The target was the YchJ-like middle NTF2-like domain-containing protein from Sutterella.

Target sequence: MLLVPKAKNLPKAKSSLSVGLCPCGSGRRFADCCGVYLSGGSQALGAPTPEALMRSRYSAYACGDDAYVLATWAPETRPSRLFEPGEARPKWMKLKVLGHSTAADGQSGEVHFRAVARTAHGALKMEEHSHFRRDEEGHWLYVSGEVLGT

Starting minibinder: QLKIKFEGLIALYYKILQVYLKKNPKPKEIMEKFIEVYEEALEKAKSSGSPEERSEKVHQAVRKFIKSLQ

The predicted pose of the binder on its target:
């Protein structure tokens, strides 16, 4: 006879993200890509480069891991929450990383990307140069971004 | 093409507002006001006691502006 765990304490059925391709568009499985860095991952908060951090933050937005997005945000620019309760969220559809770099001292970096989302009011296309820095423990943090044109 | 530096979540709010305004008769005027609100909030928040307090003031000012457009 199988001992039946309480329903609310069962692991949720795996999302398509846990068994599917990573939303970041790397071509790797989520569990072997961004999933290792997100909440509950084997290397949580351990993204090793600005590009890995940016990809993992995108995946966190896509799967609703707000805790990860906020935990990887530099305190000087961090919001208290991503969205107000009940607020419609963009549904992220595609990410393309166009470039990335780390400064010579290894303490700051940049990522240039384009992303596409659906919103309640239509398609959102975003192109950003994102800026990153290390914290005192050596973890990469998102700081700010320059949003390009249309 | 305009290149605008934003702190925090403001970059995403900017793009969301652009999409929202596609049917608005004066989208450029509203987007320019968005930038003014953001820049004014940054200046006012310089006297805040902590980085977290400063960031929250800036985000709240922007959210208030967006809400006023409804």
């Amino acid at each position: 006879m199988l001992l039946v765990p309480k329903a609310k304490n069962l692991p949720k059925a795996k999302s398509s993200l846990s068994v599917g391709l990573c939303p970041c568009g790397s071509g790797r499985r989520f569990a072997d890509c961004c999933g290792v860095y997100l909440s509950g991952g084997s290397q949580a908060l351990g993204a090793p480069t600005p590009e890995a951090l940016m990809r993992s933050r995108y995946s966190a937005y896509a799967c609703g891991d707000d805790a990860y997005v906020l935990a990887t945000w530099a305190p000087e620019t961090r919001p208290s929450r991503l969205f107000e309760p009940g607020e419609a969220r963009p549904k992220w559809m595609k990410l393309k990383v166009l470039g990335h770099s780390t400064a010579a001292d290894g303490q700051s970096g940049e990522v240039h990307f384009r992303a596409v989302a659906r919103t309640a009011h239509g398609a959102l296309k975003m192109e950003e140069h994102s800026h990153f820095r290390r914290d005192e423990e050596g973890h990469w943090l998102y700081v700010s971004g320059e949003v390009l044109g249309t | 093409q305009l290149k605008i530096k934003f702190e925090g979540l403001i970059a995403l709010y900017y793009k969301i507002l652009q999409v929202y305004l596609k049917k608005n008769p004066k989208p450029k005027e509203i987007m320019e006001k968005f930038i003014e609100v953001y820049e004014e909030a940054l200046e006012k928040a310089k006297s805040s006691g902590s980085p977290e307090e400063r960031s929250e003031k800036v985000h709240q000012a922007v959210r208030k502006f967006i809400k006023s457009l409804q």

All structures and binding effects here were computed, and none has been tested experimentally.

The first step swapped G8->L, A11->F and P51->Y in the binder, and predicted affinity fell sharply. G8 had grazed target W73 and Y142, A11 had grazed target M126, and P51 had rested on target E76. The variant had no reliable pose, so crowding by the larger side chains was only a possible cause.

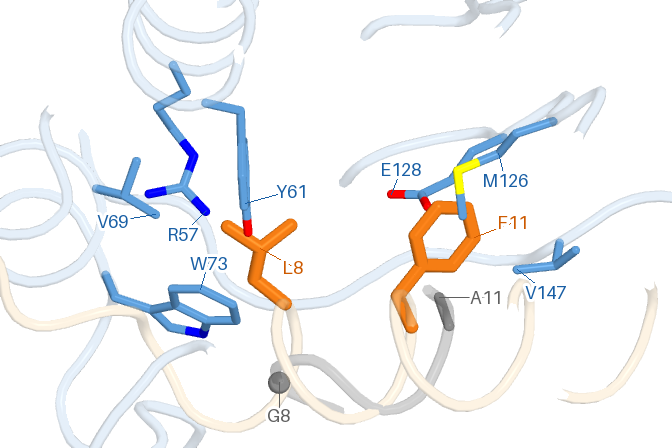
G8->L and A11->F overlaid on the parent's pose near target W73 and M126, with old side chains gray, new ones orange and target residues blue. Throughout, dashed lines are the polar contacts of just the one model drawn; some don't hold up in repeat predictions, and the text doesn't count them.

With K3->H, F6->Q and S55->K, the binder badly underperformed the parent, still the starting design, in silico. K3 had lain against target L148 and F6 against target V147, while S55 had hydrogen-bonded to the target backbone at T77 and R78. No dependable complex emerged to show which swap mattered.

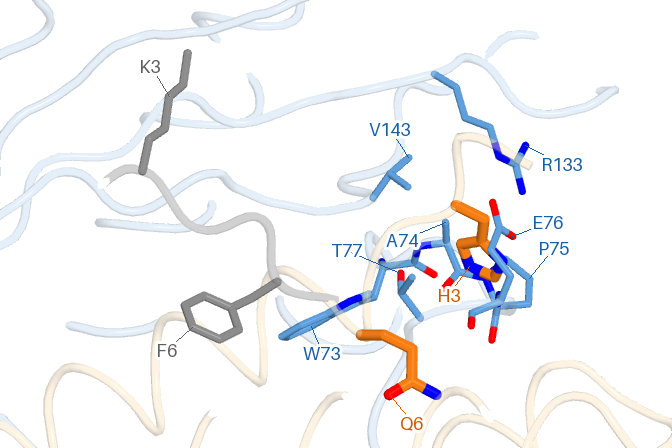
K3->H and F6->Q overlaid on the parent's pose, with target W73, T77 and V143.

K5->M, F6->A and A11->E also brought a steep fall in predicted affinity. The placement was uncertain, but alanine would have removed the ring covering target V147, and the other swaps took a positive charge from beside target E146 and put a negative one near target E128.

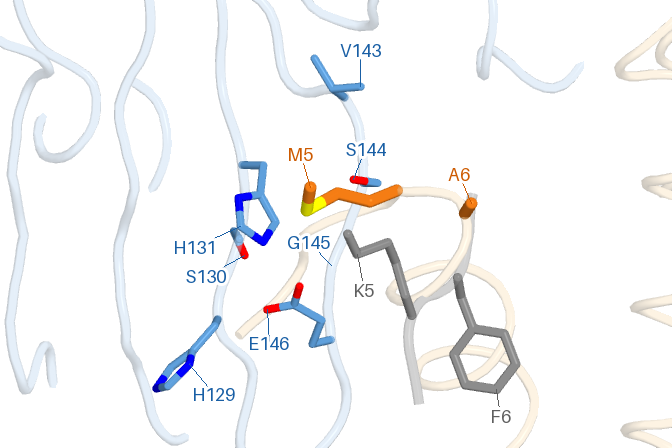
K5->M and F6->A overlaid on the parent's pose, with target S144, G145 and E146.

The next step, E52->D, E56->K and R63->H, underperformed heavily in silico. In the parent's third helix, E52 had only brushed target P75, but E56 had hydrogen-bonded to target S80 and R63 had formed a salt bridge with target E84. A shorter, mostly neutral histidine would struggle to keep that bridge, though no trustworthy pose was available to check.

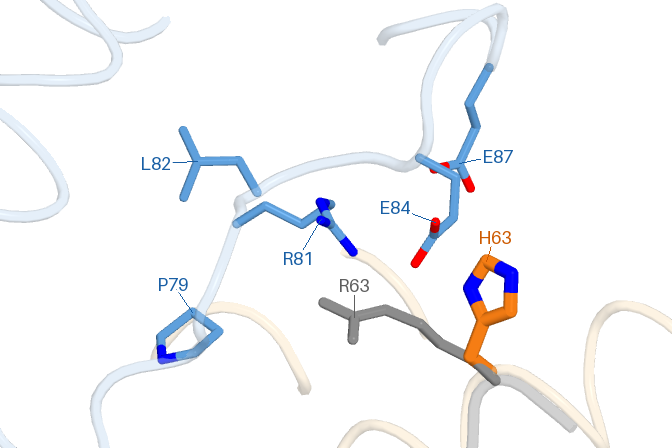
R63->H overlaid on the parent's pose, with target R81 and E84.

For K3->N, K5->G and E52->I, predicted affinity dropped far below the parent's, again without a settled pose. The lysines had leaned on target L148 and E146, within a binder segment whose backbone paired with a target strand. Glycine may have made that segment too flexible.

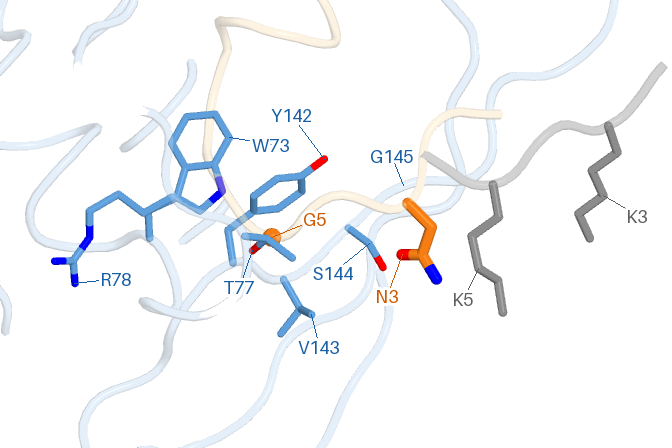
K5->G and K3->N overlaid on the parent's pose, with target Y142, V143 and S144.

Combining F6->Y, I16->L and S55->A lowered predicted affinity. Y6 kept the backbone hydrogen bond to target G145 but lost the packing on V147, and L16 held target L124 but not P90. A55, with no hydroxyl, lost the hydrogen bonds to the target backbone at T77 and R78. Any of these losses could have contributed.

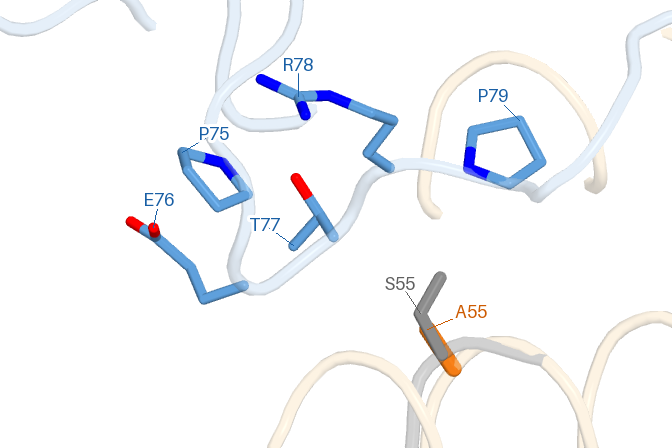
S55->A beside target T77 and R78.

The single swap K15->F outperformed in silico, and the variant became the parent. Both residues lay on target L124, M126 and V147, but an aromatic ring probably suited this hydrophobic patch better than a charged amine. Binder K5 and Y14 gained contacts with target S144 and V147, while Q1, I16 and S55 gave up some of theirs.

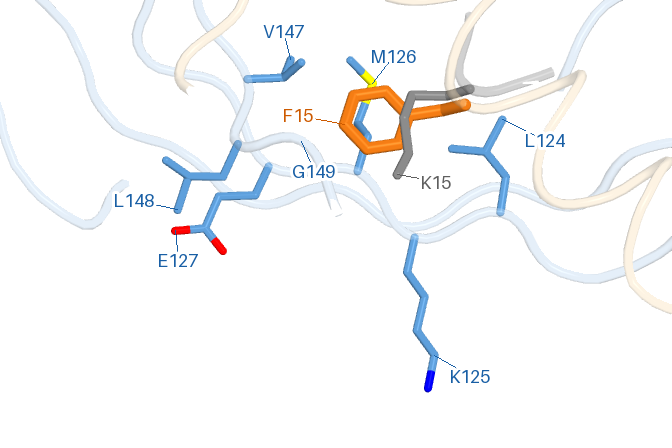
K15->F against target L124, M126 and V147.

Adding K3->Y, K22->E and E56->P cut predicted affinity severely. Y3 reached target V147 as well as L148, and position 22 stayed at the fringe. P56 touched target S80 without the glutamate's hydrogen bond, and proline, lacking a backbone NH, may also have strained the binder's third helix.

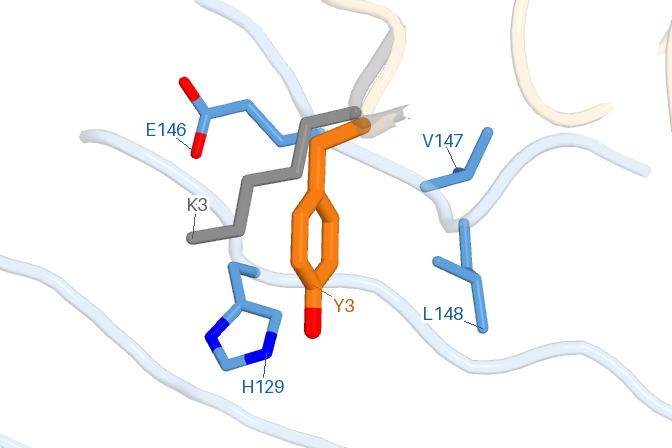
K3->Y beside target V147 and L148.

On its own, G8->F greatly underperformed in silico. The parent's glycine had made a backbone hydrogen bond with target T77, and the variant could not be placed with confidence. The ring was apparently hard to accommodate in this parent.

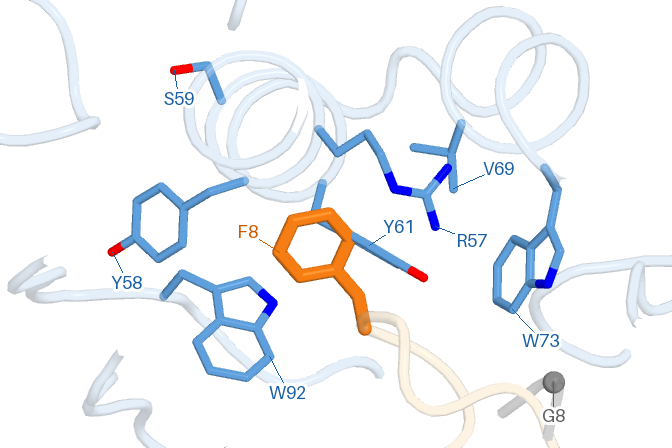
G8->F overlaid on the parent's pose, with target Y61, W73 and W92.

Predicted affinity fell with I4->V, A11->R and F15->Y. V4 kept the backbone bond to target V147, and Y15 kept the hydrophobic contacts while adding a hydrogen bond to the target's E127 backbone. R11 gained a salt bridge with target E128 and a hydrogen bond to Y142, but came close to the target's positive R57. Repulsion, or the cost of burying polar groups, may have outweighed the new bonds.

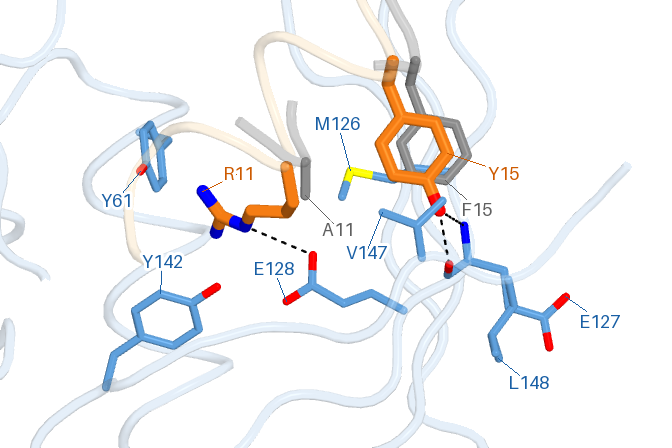
F15->Y and A11->R among target M126, E127, E128 and Y142.

Together, E7->W, G8->F and Q18->K raised predicted affinity, and all were carried forward. F8 traded glycine's bond to target T77 for a pocket lined by target Y61, W73, W92, M126 and Y142, with a backbone hydrogen bond to Y142. W7 lay on target T77 as E7 had, and K18 turned a glancing contact with target T150 into a hydrogen bond. Filling the aromatic pocket was a plausible gain, but since G8->F alone had done poorly, it seemed to depend on one or both accompanying swaps.

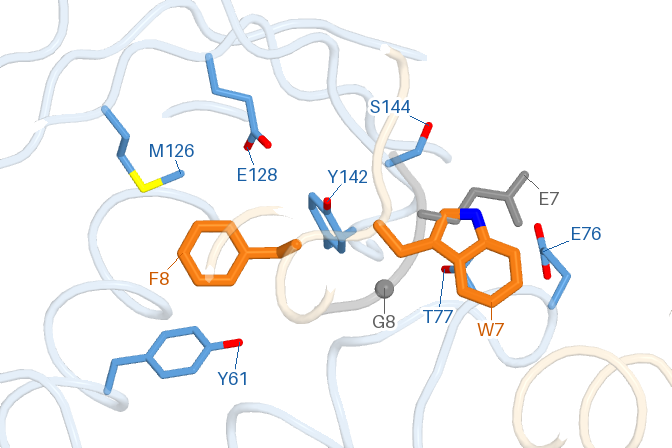
G8->F and E7->W with target Y61, T77, M126 and Y142, the old binder overlaid on the new pose.

Against this new parent, A11->V, L12->F and K18->L underperformed by a wide margin in silico. V11 settled against target V147, but L18 lost hold of target T150. F12 exchanged target F83 for L124, and binder F8 lost target W92, suggesting that the extra bulk disturbed the neighboring pocket.

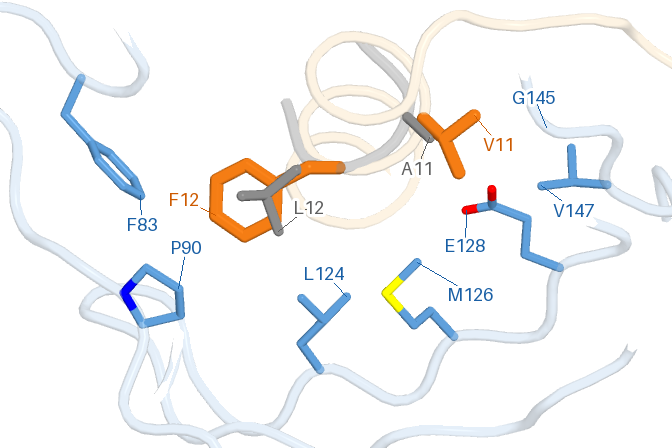
L12->F and A11->V among target F83, P90, L124 and V147.

A step with L12->I, Y13->F and Y20->F reduced predicted affinity. I12 still touched target F83, P90 and W92, and F20 still touched target H121. F13, lacking a hydroxyl, lost the hydrogen bond to target E87 and lay on F83 instead. That loss may have mattered, as may the contacts that binder E56, H59 and R63 shed with the target's R78–R81 loop.

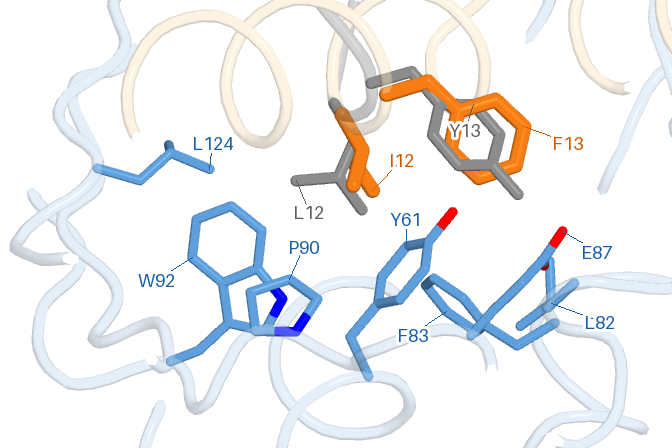
L12->I and Y13->F among target F83, E87, P90 and W92.

After F8->L, K22->V and H59->M, predicted affinity plunged and no credible pose remained. K22 had made no lasting contact, whereas H59 had lain on target R78 and P79. Leucine might have filled the aromatic pocket less well than F8.

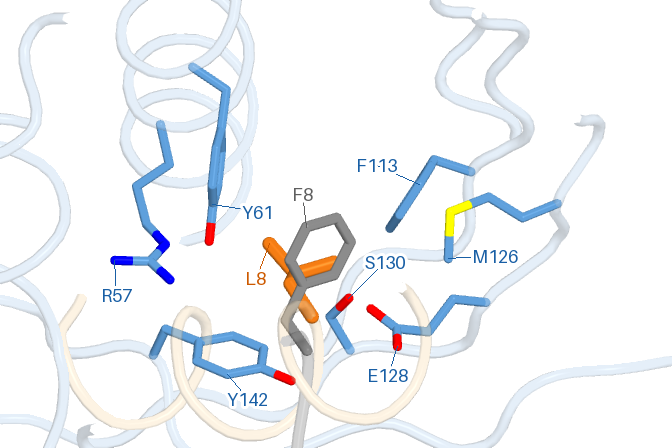
F8->L overlaid on the parent's pose, with target Y61, M126 and Y142.

The variant carrying F8->M, Y13->F and V19->L fell far short of the parent in silico, and its position was unresolved. It gave up both the pocket-filling ring and the hydroxyl that had bonded to target E87, and enlarged a residue nestled against target H121, G122 and L124. These effects could not be separated.

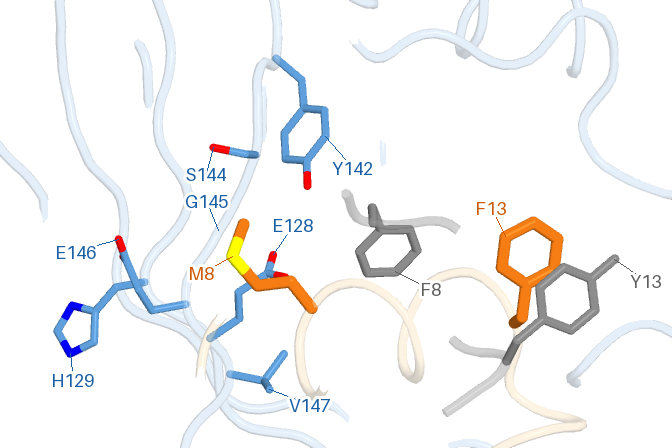
F8->M and Y13->F overlaid on the parent's pose, with target E128, Y142 and V147.

With Y20->K, K23->N and L42->K, predicted affinity rose, and the swaps were kept. K20 touched target H121 as the tyrosine had, and binder positions 23 and 42 had no lasting target contact before or after. Binder K5 gained a salt bridge with target E146, but the swapped residues' own contacts did not explain the gain.

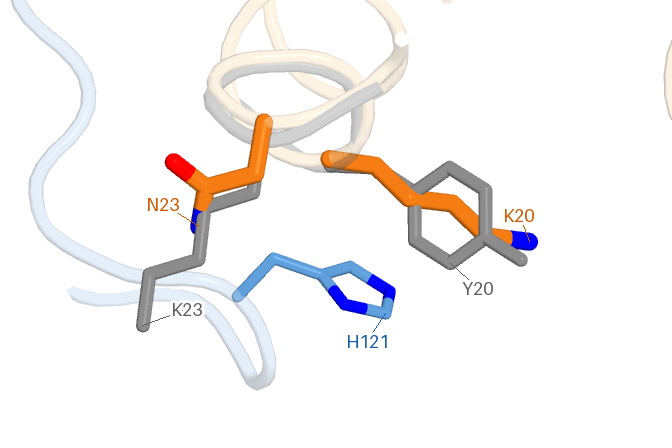
Y20->K and K23->N, with target H121.

That variant was the best overall and far outperformed the start in silico, with a confidently modeled interface. It carried E7->W, G8->F, K15->F, Q18->K, Y20->K, K23->N and L42->K.

Final sequence: QLKIKFWFLIALYYFILKVKLKNNPKPKEIMEKFIEVYEEAKEKAKSSGSPEERSEKVHQAVRKFIKSLQ

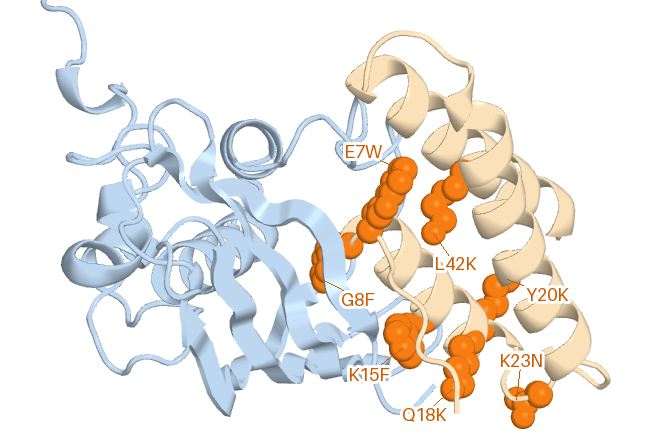
The final complex, with the target pale blue, the binder pale orange and side chains that differ from the start as orange spheres.

Overall, the predictions favored a binder whose I4 and F6 backbones paired with target V147 and G145, followed by a helix with a hydrophobic face. F15 on target L124, M126 and V147 was the only gain isolated by a single swap. F8 suited the target's aromatic pocket, but only in the company of W7 and K18, and medium-sized L9, L12 and V19 completed the face. The favored polar contacts joined binder K5, Y13, E56 and R63 to target E146, E87, S80 and E84, respectively, and the small S55 to the target's loop backbone.

The predictions disfavored variants that enlarged A11, replaced F6 or L12, put aliphatic residues at position 8, or removed the hydrogen-bonding groups of Y13, S55, E56 or R63. Those warnings came from combined swaps, so each was tentative for any single position.